User: What surface does this minibinder cover on its target, the XAC2610-related protein from Pseudomonas?

Target: MRYILPLFAILYLPKTLPTEQYTSDEKHSKPYNCTGKLKNKIETLLENLSDNEKIECTDINFDGQPEIIIRHPPSGQTQMSSVFIFNEKSKSFIKNEEISNIPCLEIDEKNKRISGTCFSSSNCDTWSEEYKFNKEEKLEITAMKGTYCDPSTGDTYSYFEKYNDGKISERKVAPIVKKD

Starting binder: MSKFEEIYEIVKKHKDEKSPLEVFRIVRKEFPKMEVLRIGTLVQMFFVLDEEEAEKAIKELEKQ

Reply: It covers strands bearing the target's W127, M144, Y148 and Y159, plus surrounding loops around T78, D125 and P151, mostly using its second and third helices. All structures and binding effects here are computed, not measured.

User: With the starting binder as the reference, what does R28L/V48P do?

Reply: By the model, this mutant is far less likely to bind. It has no reliable pose. Leucine cannot make R28's hydrogen bond to the target's N101 backbone, and proline may disrupt helix 3 where V48 meets the target's V173.

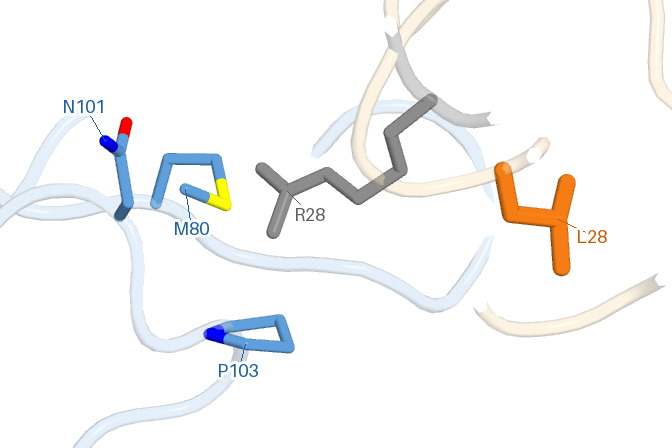
R28L overlaid on the reference pose near M80, N101 and P103, with the old side chain gray, the new one orange and target residues blue. These views use one predicted model apiece and draw its polar contacts as dashes; the text counts only contacts that most of the models share.

User: How about E35Q/L37H?

Reply: Predicted binding becomes less likely. Q35, in a loop, keeps the hydrogen bond to the target's Q77 backbone. In helix 3, H37 reaches Q77 but gives up leucine's packing on the target's C118, S120 and W127, perhaps suiting that patch poorly.

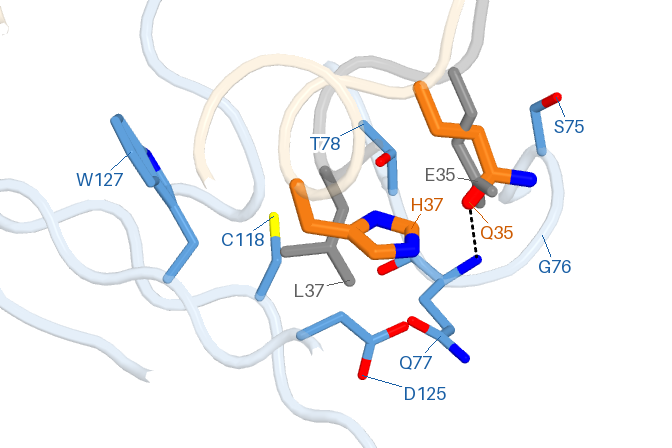
E35Q/L37H beside the target's Q77, C118, D125 and W127.

User: And G40A/L61N?

Reply: The model finds binding far less likely and settles on no dependable pose. G40 only grazes the target's W127, so a methyl might crowd it, while polar asparagine replaces a helix 4 leucine resting on the target's P151. Either could be responsible.

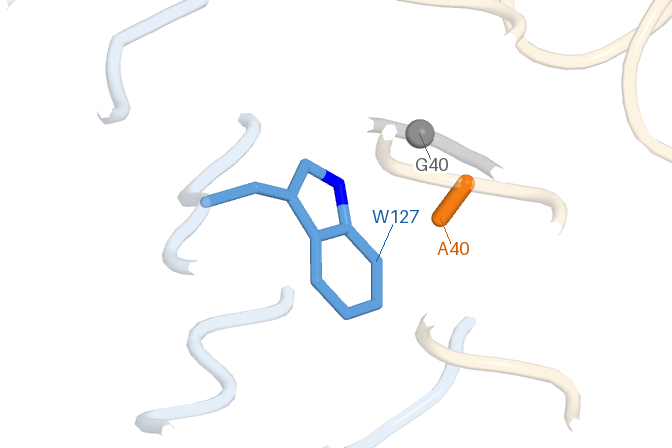
G40A next to the target's W127.

User: What does Q44L do?

Reply: It is more likely to bind, by the model, and becomes the reference. In helix 3, glutamine hydrogen-bonds to the target's E161 and R171. Leucine forgoes those bonds, keeps W127 and Y159, and adds M144, G146 and Y148. Filling this largely nonpolar patch appears worth more than the polar bonds.

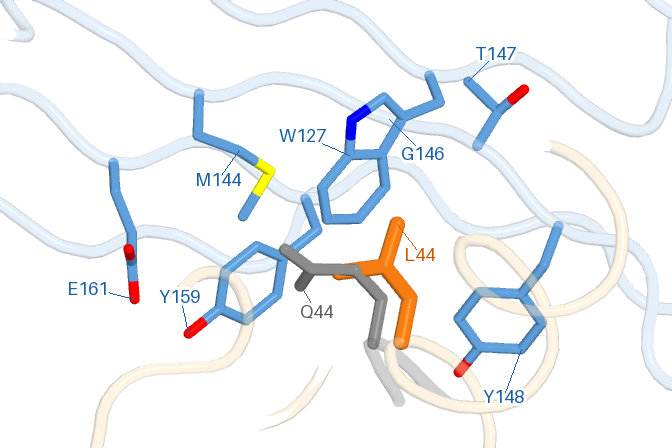
Q44L among the target's W127, M144, Y148, Y159 and E161.

User: What about L37Y/M45N?

Reply: The predicted chance of binding drops sharply. Y37 loses the target's C118 and W127 and lies against Q77 and D125, possibly for lack of room. N45 trades packing on the target's P151 for a hydrogen bond to the C149 backbone.

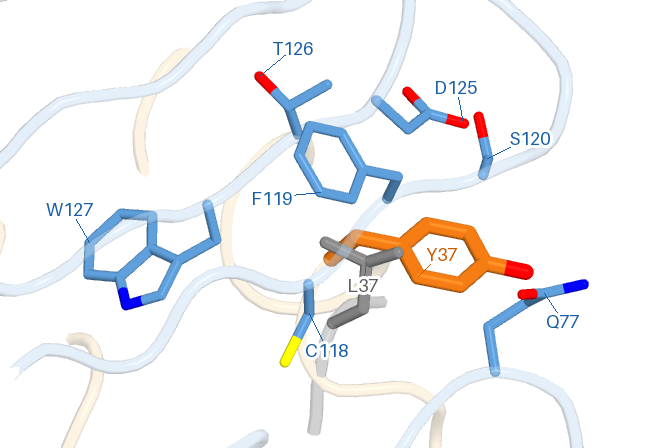
L37Y near the target's Q77, C118, D125 and W127.

User: How does R28Q/G40F fare?

Reply: It is much less likely to bind, by the model. Q28 loses the bond to the target's N101. F40 packs on the target's W127 and M144, but the binder's F24 and L21 lose W127 and I141 respectively, suggesting that the ring wedges helix 2 away.

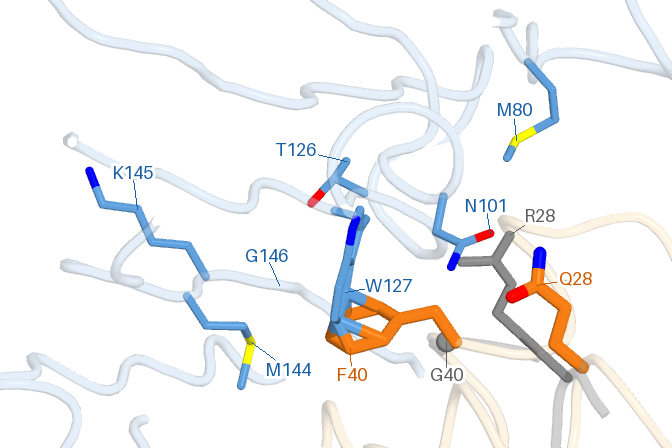
R28Q/G40F with the target's M80, N101, W127 and M144.

User: And P20L/M45L?

Reply: Binding is predicted to be far less likely. In helix 2, L20 retains the target's M144 and Y159, and its backbone bonds to E161. L45 retains the target's Y148 and P151 and adds D150. These contacts do not explain the drop.

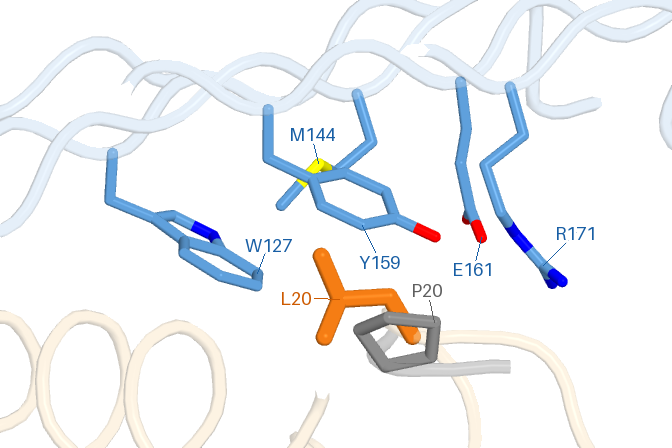
P20L facing the target's M144, Y159 and E161.

User: What happens with L37A/L44M?

Reply: The model rates it about as likely to bind, so the reference stays. A37 loses the target's W127 but still touches C118, F119 and S120, while M44 keeps only M144 and Y159. The binder's L21 picks up W127, which may compensate.

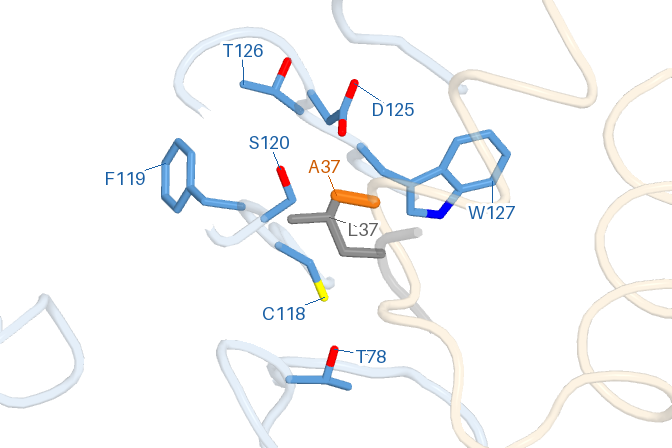
L37A against the target's C118, F119, S120 and W127.

User: What of L44S/K56M?

Reply: This mutant is far less likely to bind, by the model, and its placement is uncertain. K56 in helix 4 merely brushes the target's S152, so I suspect the small, polar serine, which would leave the patch around W127 and Y159 unfilled.

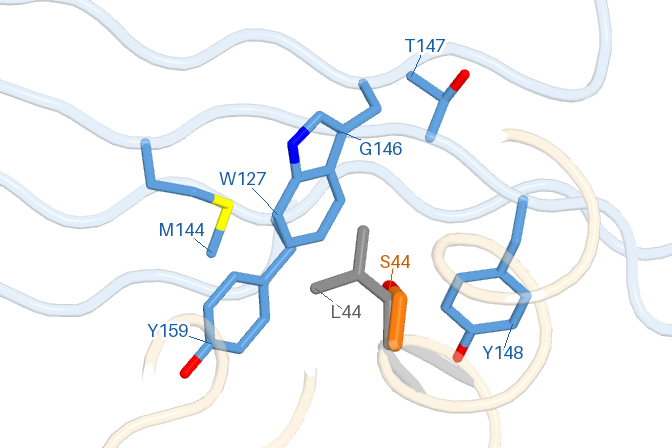
L44S overlaid on the reference pose by the target's W127, Y148 and Y159.

User: And E35R/L44Q?

Reply: Modelled binding becomes much less likely. Q44 regains its bonds to the target's E161 and R171 but sheds W127, M144 and G146. R35 loses glutamate's bonds to the target's Q77 and T78 backbone. Glutamine already ranks below leucine here, and arginine may add to the cost.

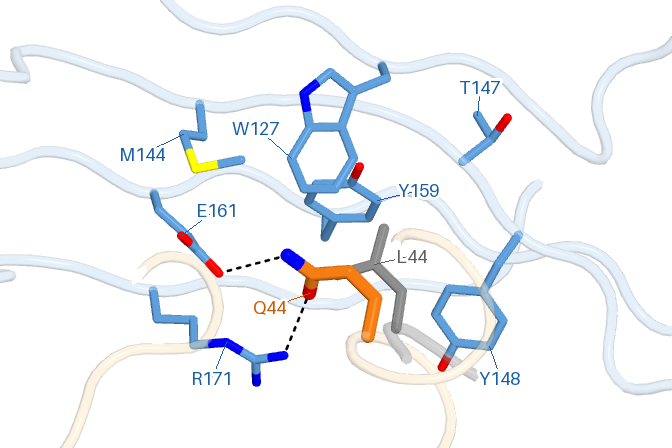
L44Q near the target's W127, Y159, E161 and R171.

User: What does R25G do?

Reply: The predicted likelihood of binding hardly moves, and the reference stands. Glycine removes a hydrogen bond from helix 2 to the target's Y131, so that bond seems dispensable.

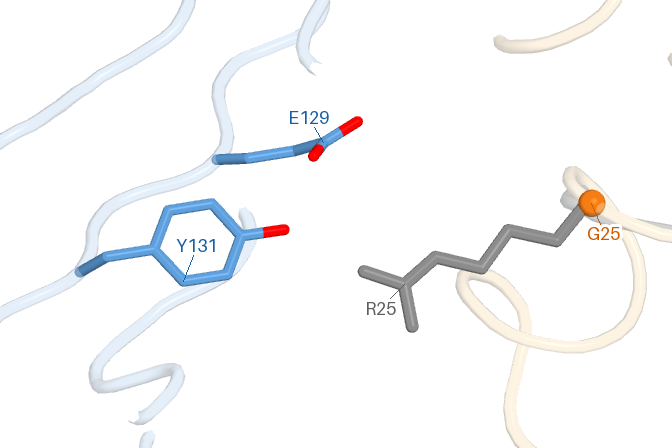
R25G opposite the target's E129 and Y131.

User: How about L44V?

Reply: By the model, binding is about equally likely, so leucine stays. Valine lets go of the target's M144 but holds W127, G146, Y148 and Y159, apparently enough nonpolar cover.

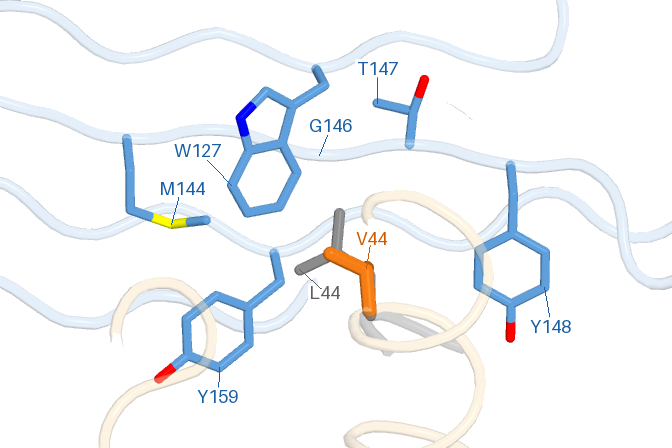
L44V among the target's W127, M144, Y148 and Y159.

User: And V36L/L44I?

Reply: It comes out no more or less likely to bind in the model, and neither edit is kept. I44 touches the same residues as valine does. L36, early in helix 3, keeps the target's T78 but loses P103.

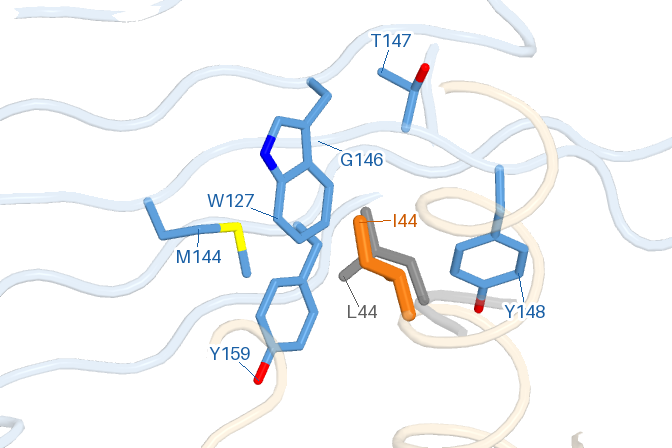
L44I beside the target's W127, G146, Y148 and Y159.

User: What about P20F/V48F?

Reply: The model makes this one far less likely to bind. F20 adds the target's W127, and F48 swaps Y148 for Y159. The binder's L37 meanwhile loses the target's F119 and S120, so the bulky rings may shift the whole binder.

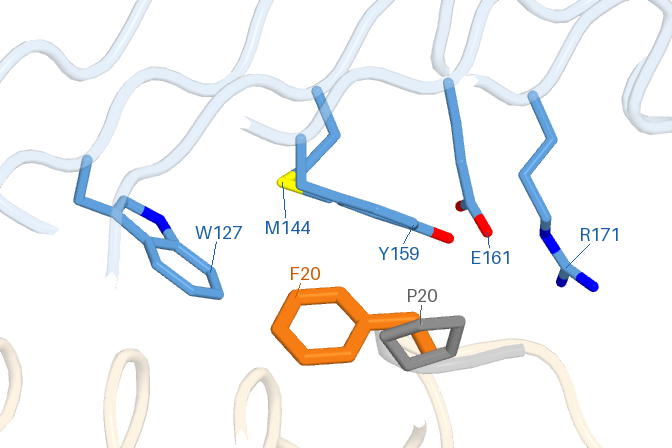
P20F by the target's W127, M144, Y159 and E161.

User: And P20V/L49Y?

Reply: This mutant is more likely to bind, by the model, and is the new reference. V20 adds the target's W127 and a backbone bond to E161. Y49, in the loop after helix 3, packs on the target's Y148 and hydrogen-bonds to D150, which leucine only touches. Tyrosine's ring and hydroxyl plausibly suit that pair, though the edits' shares are unknown.

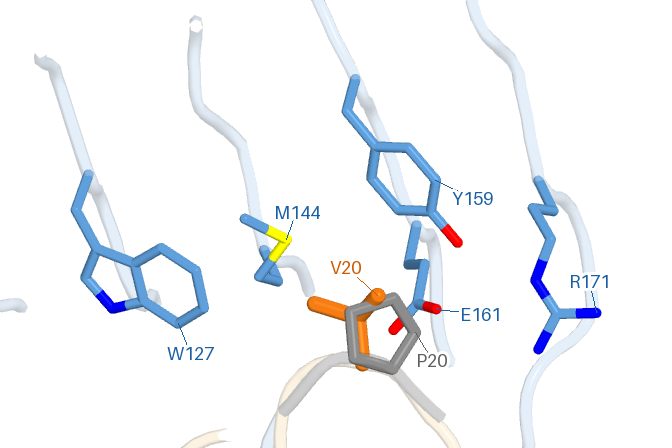
P20V by the target's W127, M144, Y159 and E161.

User: What does E35Y do?

Reply: It leaves the binder far less likely to bind, by the model, with no trustworthy pose. Glutamate lies against the target's S75 and G76 and bonds to the Q77 backbone. A bulky ring probably cannot fit that loop in the same way.

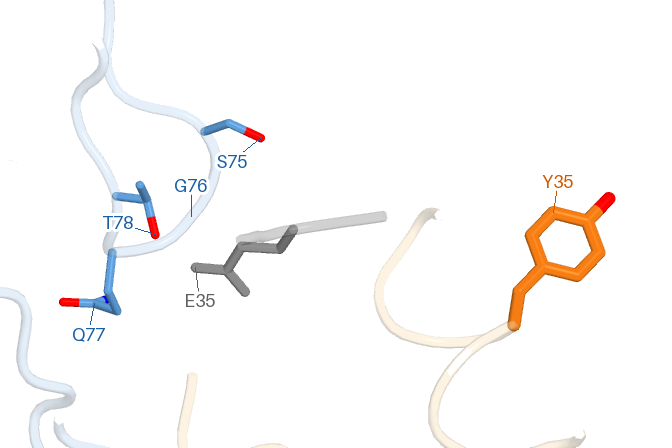
E35Y overlaid on the reference pose along the target's S75, G76, Q77 and T78.

User: How does R28N/L44F fare?

Reply: Predicted binding is much less likely. The shorter N28 loses arginine's bonds to the target's N101. F44 keeps most of leucine's partners, but the binder's V20 loses the target's W127, hinting at crowding.

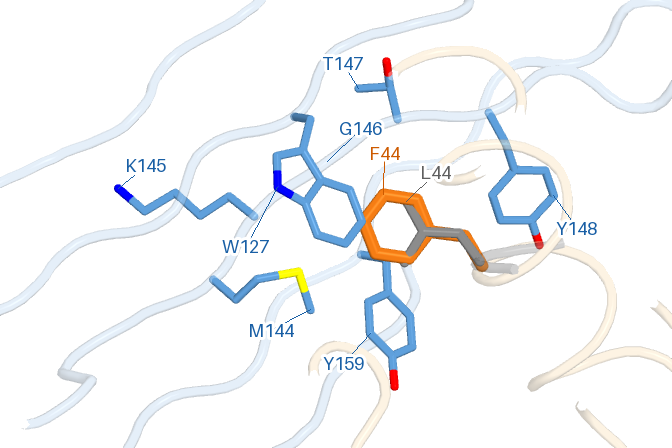
L44F among the target's W127, M144, Y148 and Y159.

User: And V36I/T41S?

Reply: The model finds it more likely to bind, making it the reference. I36 keeps the target's T78 and P103 and reaches M80. In the same helix, S41 preserves the hydrogen bond to the target's D125 and adds Y148. This extra packing may outweigh V20's lost W127 contact and E161 bond.

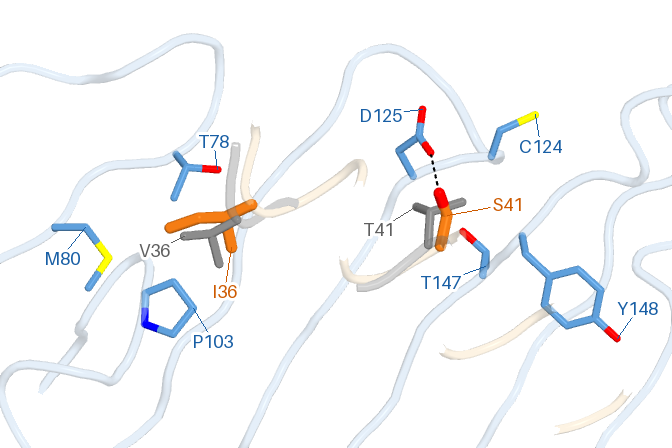
V36I/T41S with the target's T78, M80, P103, D125 and Y148.

User: Which design is best overall, and what does this target want?

Reply: That last mutant, carrying P20V/V36I/T41S/Q44L/L49Y, is far more likely to bind than the start, by the model, and its predicted interface is confident.

Final binder: MSKFEEIYEIVKKHKDEKSVLEVFRIVRKEFPKMEILRIGSLVLMFFVYDEEEAEKAIKELEKQ

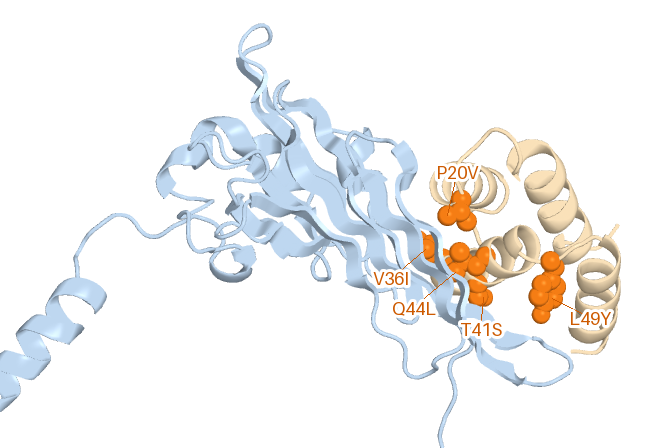
The final complex, with the target pale blue, the binder pale orange and side chains changed from the start as orange spheres.

The predictions favor a medium-sized nonpolar side chain at binder position 44, against the target's W127, Y148 and Y159, with leucine and valine comparable. They also favor keeping glutamate at 35, since tyrosine alone is very costly, while R25 appears optional.

Evidence from paired edits is less certain. It favors valine at 20, isoleucine at 36 by the target's M80, leucine or alanine at 37, serine at 41 for the target's D125, and tyrosine at 49 for Y148 and D150. The best design also retains the binder's R28, bonded to the target's N101, along with G40, M45, V48 and L61. Changes to avoid, on the same tentative footing, are shortening R28, enlarging G40, putting a polar residue at 44, or placing aromatic rings at 20, 37, 44 or 48.